The binder, a nanobody, covered a patch of strands and loops on a YafY family transcriptional regulator, where charged side chains lay among aromatic ones and a helix ran along one edge. All structures and binding outcomes described here were computed rather than measured.

Target sequence: MPLRRADRLFDILRLLRAAPGPVTAGELAEALEVTPRTIYRDMAALQGRRIPIEGAAGIGYVLRRGFDLPPLMFTEDEAEAIAVAMRLLARTGDTGLQKAADGVLSKLTLVVPDLLHGTLTSAVVYVSKAGAPVPEQRDLPSTVRHAIRGTRKMRIAYQDGEGTRTLRVIQPFAVEYYVEATLVCAWCELRNDIRHFRTDRIVAAEVLDETFAMPEAVIAEWAAAHDDR

Starting binder sequence: QVQLQESGGGLVQAGGSLRLSCTTSGLTSRINDLSWFRQAPGEEREFVGAIGFRRGSTDYADSVKGRFTISRDNAKNTFYLQMNSLKTEDTAVYYCAALTYDGSYRASDYDYWGQGTQVTVSS

Backbone model:
Amino acid sequence: MPLRRADRLFDILRLLRAAPGPVTAGELAEALEVTPRTIYRDMAALQGRRIPIEGAAGIGYVLRRGFDLPPLMFTEDEAEAIAVAMRLLARTGDTGLQKAADGVLSKLTLVVPDLLHGTLTSAVVYVSKAGAPVPEQRDLPSTVRHAIRGTRKMRIAYQDGEGTRTLRVIQPFAVEYYVEATLVCAWCELRNDIRHFRTDRIVAAEVLDETFAMPEAVIAEWAAAHDDR
Amino acid sequence: QVQLQESGGGLVQAGGSLRLSCTTSGLTSRINDLSWFRQAPGEEREFVGAIGFRRGSTDYADSVKGRFTISRDNAKNTFYLQMNSLKTEDTAVYYCAALTYDGSYRASDYDYWGQGTQVTVSS
């Protein structure tokens, strides 16, 4: 039974990955029960998709090391979007997300074709940190994200613009990232309302053992008012 | 990006009532509360009261509790200050204001301001 072309292309990559050295078109044709002419066409298609196969028809083909099957098939624009997004995290004041972004880029560079490495590391994409928010406590953004994930209350000491502090018990449900500010969105038990707290004004924070249940309708109403339109 | 405009000020006798209005327009998605402040001649702006933008919770300065009430009409993008039992010390320019981030009820925390409306309470 002849292989469908999509299945055959993946089997070519599997055979090249498993081989100890170059594999000829004749060897691939025999293994996949097609003609060598079919293999030449398939190689052109794979190379046209920027899969890093080295070699030629009479010499043999080698898949460059570090490329796993099936390949992630990003366009150049998609790779650029990832690179821009990861660099934009430098503006969040969330060092935990910044470290995670470095990890994402490192992992992608290991598993995507070499032709995308320049796009992922491109110097032509620059993100200024000017005016970016800096949280008062280094670990605060990560602590907030964990409290949200676990639906845990927090006790915070919140400082207004003139330095006056208040103690709040909050039920955090979201983080908002703006150019000039990072906000913790929470029900505030002092104000009995949904409030947005600047991370650079939270001078102390503690995750409490108490959990909360925010009604889905309240969160949905809040989200609808925050849609960017 | 938020515009605020007060109306309804004027002259009223002590013991009387007056209702101020504040219309809001523009990008309101980040507003935490809508508040009234007042400023008498030679004094700093003083907090009068606030209404939470999402759930309508209210809070008032001690000097006006029981006499002033804040309400809101979402359909008209308008909130109100109903002032009852007015005293001569309530004479001031009244401002509406919007707070985008949580804070204390200090004027320095408020990002957007109306132009103000004069309230004069005569004895």
């Amino acid at each position: 039974m002849p292989l469908r072309r999509a299945d055959r292309l993946f089997d070519i990559l599997r055979l090249l990955r498993a081989a100890p050295g170059p594999v000829t078109a004749g060897e691939l044709a025999e293994a996949l029960e097609v003609t060598p002419r079919t293999i030449y066409r398939d190689m052109a298609a794979l190379q046209g998709r920027r899969i890093p196969i080295e070699g030629a028809a009479g010499i043999g083909y080698v898949l460059r090391r570090g490329f796993d099957l099936p390949p992630l098939m990003f366009t150049e624009d998609e790779a650029e979007a990832i690179a821009v997004a990861m660099r934009l995290l430098a503006r969040t004041g969330d060092t935990g997300l910044q470290k995670a972004a470095d990890g994402v880029l490192s992992k992608l560079t290991l598993v995507v074709p070499d032709l995308l490495h320049g796009t992922l590391t491109s110097a032509v994409v620059y993100v200024s940190k000017a005016g970016a928010p800096v949280p008062e406590q280094r670990d605060l953004p990560s602590t907030v994200r964990h409290a949200i994930r676990g639906t845990r209350k927090m006790r915070i000491a919140y400082q207004d613009g003139e330095g006056t502090r208040t103690l709040r018990v909050i039920q955090p449900f979201a983080v908002e990232y703006y150019v000039e500010a990072t906000l913790v969105c929470a029900w505030c038990e002092l104000r009995n309302d949904i409030r947005h707290f600047r991370t650079d004004r939270i001078v102390a924070a503690e995750v409490l053992d108490e959990t909360f249940a925010m009604p889905e309708a309240v969160i949905a109403e809040w989200a609808a008012a925050h849609d960017d339109r | 990006q938020v515009q605020l405009q007060e109306s309804g000020g004027g002259l009223v006798q002590a013991g009387g009532s007056l209702r101020l209005s504040c219309t809001t327009s523009g990008l309101t998605s980040r507003i935490n509360d809508l508040s009234w402040f007042r400023q008498a001649p030679g004094e700093e702006r003083e907090f009068v009261g606030a209404i939470g933008f999402r759930r309508g919770s209210t809070d008032y300065a001690d000097s006006v509790k029981g006499r002033f009430t804040i309400s809101r009409d979402n359909a008209k993008n308008t909130f109100y200050l109903q002032m009852n039992s007015l005293k001569t010390e309530d004479t001031a320019v009244y401002y509406c204001a919007a707070l985008t981030y949580d804070g204390s009820y200090r004027a320095s925390d408020y990002d957007y301001w109306g132009q103000g409306t004069q309230v004069t309470v005569s004895s």

Residues are numbered sequentially along each chain, not by an antibody scheme. The starting design served as the first lead.

The first variant carried G103→D/Y105→Q in CDR3. Both original residues touched target R191, G103 through a backbone hydrogen bond and Y105 through packing and a hydrogen bond. Predicted binding after these substitutions was worse than that of the current lead. D103 formed salt bridges with target R168, R191 and R195, but Q105 made no lasting contact, and binder R55, S57 and D102 each lost a polar interaction. The new salt bridges apparently did not repay these losses, although neither substitution was examined alone.

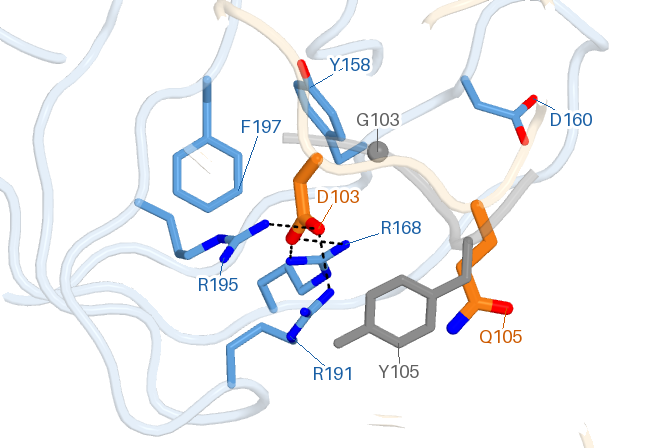
G103→D/Y105→Q near target R168, R191 and R195, with old side chains in gray, new ones in orange and target residues in blue. In every panel, a dashed line is a polar contact in that particular model; only those that persist from model to model count as bonds in the text.

G103→V/R106→K changed the same glycine and a CDR3 arginine that formed salt bridges with target D160 and E162 and a hydrogen bond with T164. When binding was modelled, the result was approximate parity with the current lead, which was retained. V103 kept the backbone bond to target R191 and rested against D160, while K106 held E162 and T164 but lost the bridge to D160. Small gains and losses may have cancelled.

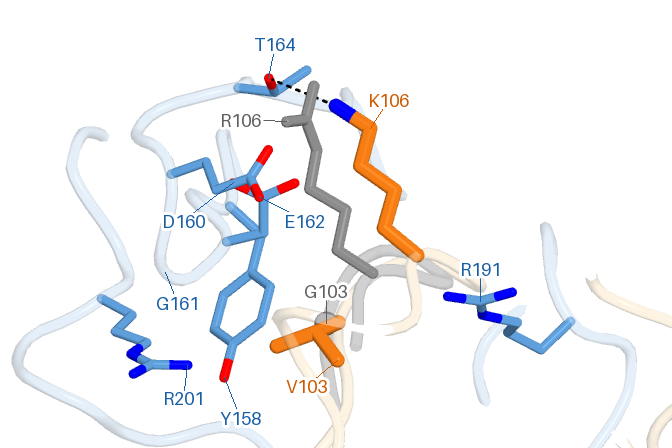
G103→V/R106→K beside target D160, E162, T164 and R191.

D102→W replaced a CDR3 aspartate that paired with target R168 and R195, lay against Y158, R195 and F197, and hydrogen-bonded through its backbone to Y158 and H196. Against the current lead, predicted binding was far weaker. No reliable bound arrangement emerged. A bulky, neutral indole probably could neither fit this enclosed site nor balance its arginines.

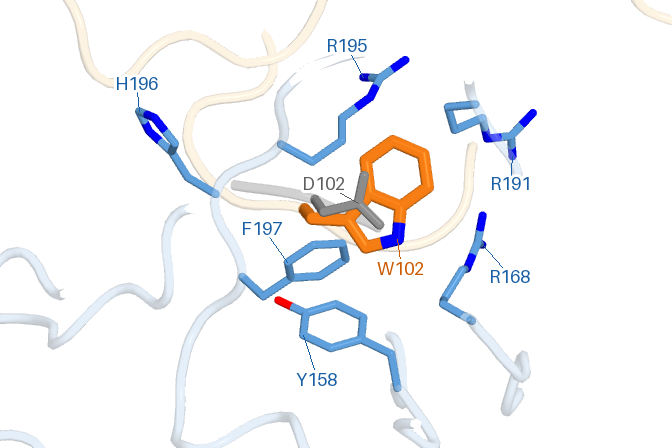
D102→W among target Y158, R168, R195 and F197.

G103→I altered only the glycine whose backbone bonded to target R191. So edited, the binder was expected to bind much less strongly. It could not be placed on the target with confidence. Since valine had been tolerated alongside R106→K, the slightly larger isoleucine may have exceeded the available room, but there were no contacts to confirm this.

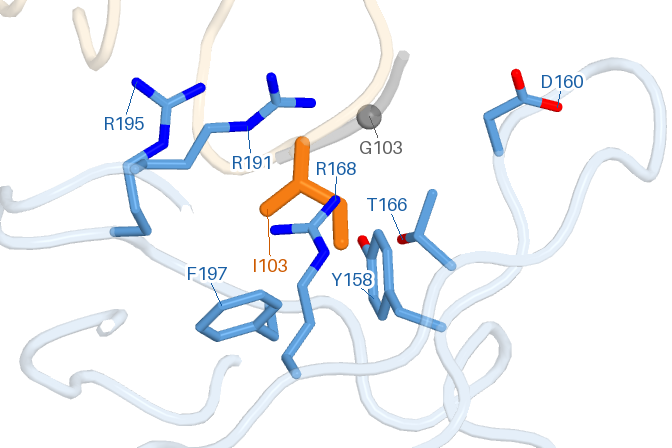
G103→I, overlaid on the earlier design's pose, near target Y158, D160, R168 and R191.

D33→Q/G52→H replaced a CDR1 aspartate that formed a salt bridge with target R195 and a CDR2 glycine that grazed target D193. Once these substitutions were made, the predicted interaction was severely undermined. The variant had no dependable binding geometry. Loss of the charge pair, crowding by histidine, or both could have been responsible.

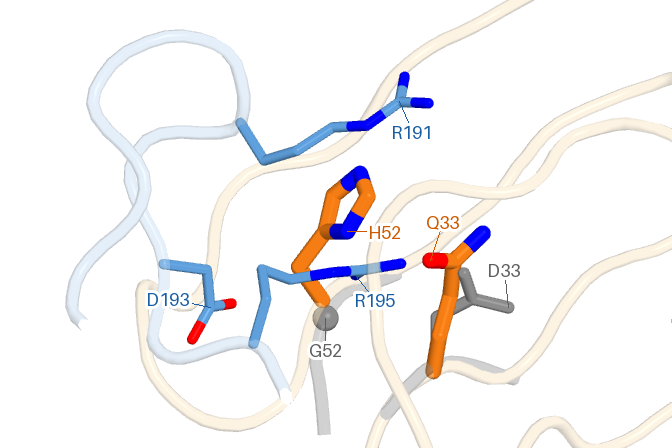
D33→Q/G52→H, overlaid on the earlier design's pose, with target R191, D193 and R195.

D109→E lengthened a CDR3 residue that paired with target R201, hydrogen-bonded to the backbone of G161 and sat near the like charge of D160. The net result was improved predicted binding, and the variant became the current lead. E109 kept all these relationships and also packed against target D160. The extra methylene plausibly added contact while letting the carboxylate reach its partners more comfortably.

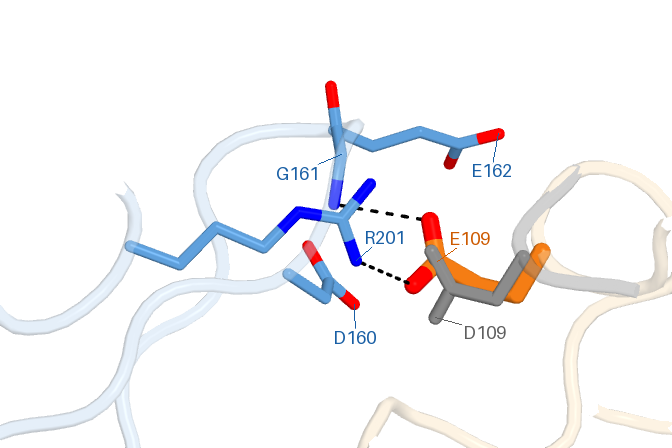
D109→E beside target D160, G161 and R201.

D102→Y, made on this new lead, revisited the aspartate held among the target's arginines, Y158 and F197. Computed binding afterwards was far worse than that of the current lead. The model gave no trustworthy placement. As with tryptophan, the likely cause was the exchange of a compact anion for a large neutral ring in a confined, positive site.

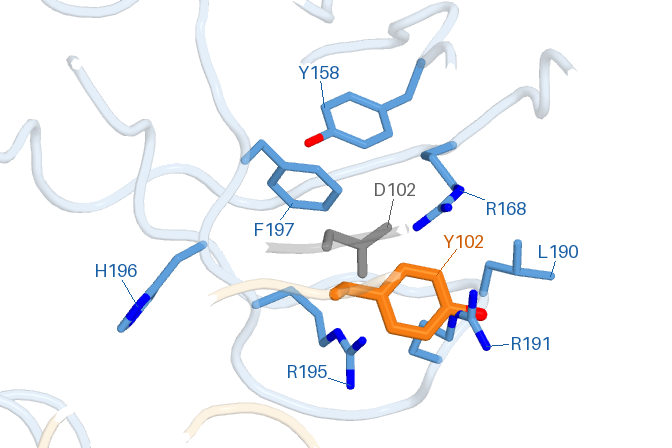
D102→Y, overlaid on the earlier design's pose, among target Y158, R168, R195 and F197.

S29→G/N32→D lay in CDR1, where S29 touched target H226, and N32 packed against and hydrogen-bonded to target R195 and H196. Modelled binding showed a gain over the current lead, and both substitutions were carried forward. D32 preserved the asparagine's contacts and added a salt bridge to target R195 and a further hydrogen bond to H196. G29 only brushed the target, while CDR2 gained backbone hydrogen bonds with target N192 and D193. An acid of unchanged size beside an arginine offered a plausible explanation, though the glycine's share could not be separated.

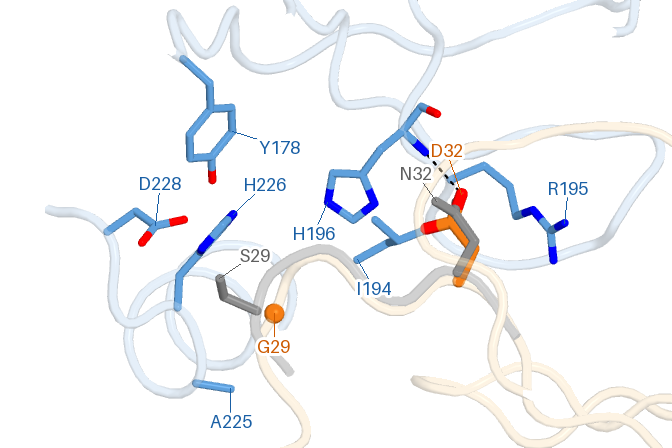
S29→G/N32→D near target R195, H196, A225 and H226.

D32→W/R55→W replaced that new partner of target R195 and H196, along with a CDR2 arginine that contacted target W187, D193 and V218 and paired with E221. Relative to the current lead, predicted binding was weaker. W32 found no stable partner, W55 lay against target I194 and V218, and the binder shifted, bringing its I31 against target H196, A225 and H226. Loss of the polar network at position 32 probably contributed, but either tryptophan could have driven the shift.

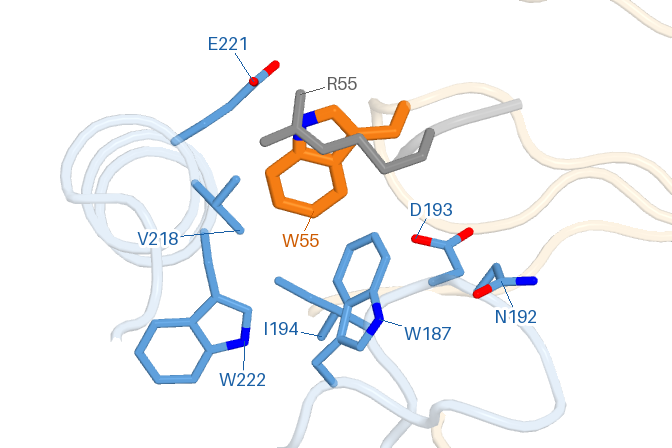
R55→W with target W187, I194, V218 and E221.

R55→S/G103→S replaced the same arginine, which spanned target W187 and E221, and the glycine bonded to target R191. With both serines, the binder was predicted to bind about as strongly, and the current lead stood. S55 touched and hydrogen-bonded to target D193, and S103 kept the backbone bond to R191, although neighbouring CDR2 residues lost hydrogen bonds. Serine seemed small enough to be accommodated at position 103.

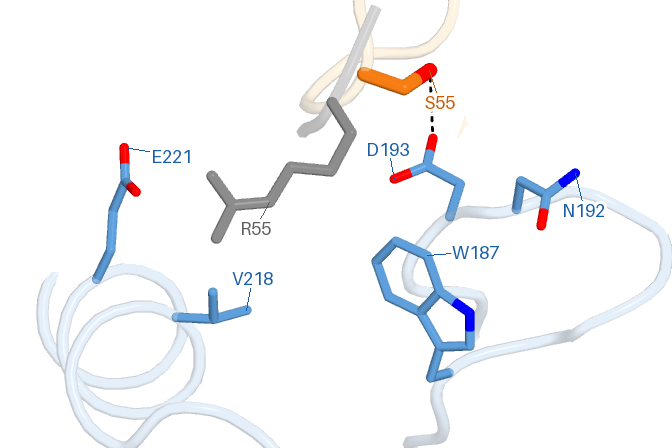
R55→S beside target W187, D193 and E221.

G52→R/D102→N altered the glycine at the edge of target D193 and the aspartate that now bridged target R168, R191 and R195. With these changes, the computed interaction was greatly weakened. N102 retained the packing and backbone bonds, but hydrogen bonds to target R168 and R195 took the place of the salt bridges. R52 met target D193 while bringing positive charge close to R195, and binder D32, F53 and R54 lost backbone hydrogen bonds. Both substitutions made the binder more positive opposite an arginine cluster, so either could have accounted for the loss.

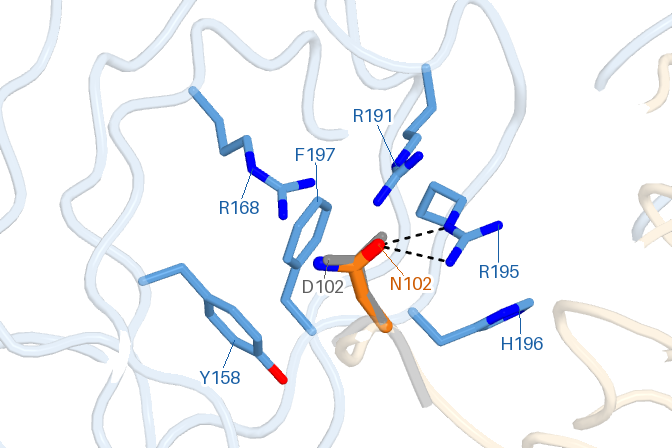
D102→N among target R168, R191, R195 and H196.

R55→S was then made alone, removing the side chain that reached target W187, V218 and E221. On balance, predicted binding was essentially unaffected, and the substitution was not kept. S55 hydrogen-bonded to target D193 and the backbone of N192. These short-range bonds may have compensated for the arginine's more distant contacts. The result also suggested that G103→S had been nearly neutral.

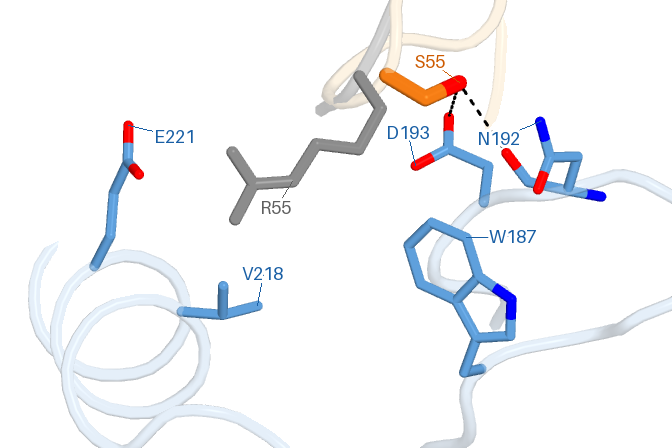
R55→S with target W187, N192 and D193.

T28→I/R106→S changed a CDR1 threonine without persistent target contact and the CDR3 arginine that paired with target D160, lay against E162 and bonded to T164. Predicted binding was better than that of the current lead, and both substitutions were adopted. I28 made only glancing contact with target A225, while S106 packed against and hydrogen-bonded to E162. The D160 salt bridge and several backbone hydrogen bonds elsewhere disappeared, so the contacts did not readily explain the gain.

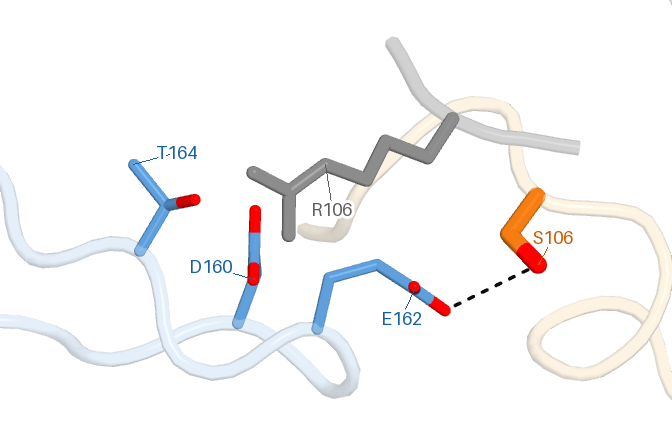
R106→S beside target D160, E162 and T164.

R54→K/Y101→D replaced a CDR2 arginine that paired with target D193 and both packed against and bonded to I194, and a CDR3 tyrosine that lay against target H196 and R198, hydrogen-bonding to the latter. Modelling of this variant gave a loss of binding relative to the current lead. K54 kept only its packing with target I194, and D101 touched R198 without forming a salt bridge. Lysine probably could not reproduce the guanidinium's bonding, nor aspartate the ring's reach and surface, but their separate costs were unresolved.

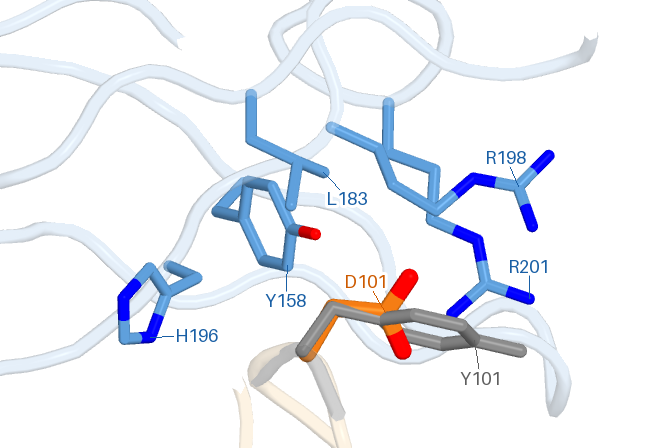
Y101→D near target L183, H196 and R198.

The best design overall carried T28→I/S29→G/N32→D/R106→S/D109→E. It was predicted to bind far better than the starting design, with moderate confidence in the modelled interface.

Final binder sequence: QVQLQESGGGLVQAGGSLRLSCTTSGLIGRIDDLSWFRQAPGEEREFVGAIGFRRGSTDYADSVKGRFTISRDNAKNTFYLQMNSLKTEDTAVYYCAALTYDGSYSASEYDYWGQGTQVTVSS

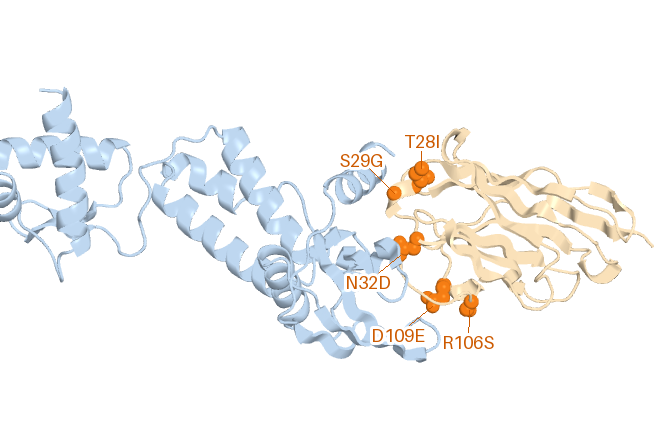
The whole final complex, with the target in pale blue, the binder in pale orange and side chains that differ from the start as orange spheres.

Taken together, the predictions favored compact acidic side chains facing target R168, R191 and R195. Binder D102 sat at the centre of this cluster, and D32 and D33 also engaged R195. Opposite target R201, glutamate was preferred to aspartate at binder position 109. Around this core, the favored design kept binder Y101 against target H196 and R198, R54 against target D193 and I194, and the unvaried R30 against target Y178 and E180. Binder position 55 accepted arginine or serine, whereas I28, G29, D32 and S106 were supported only as members of paired substitutions.

The predictions most clearly disfavored large aromatics at binder position 102 and isoleucine at 103, where glycine, serine and valine appeared acceptable. Paired variants also argued, less specifically, against bulky residues at binder positions 32 and 52, against giving up the tyrosines at 101 and 105, and against removing negative charge or adding positive charge beside the target's arginine cluster.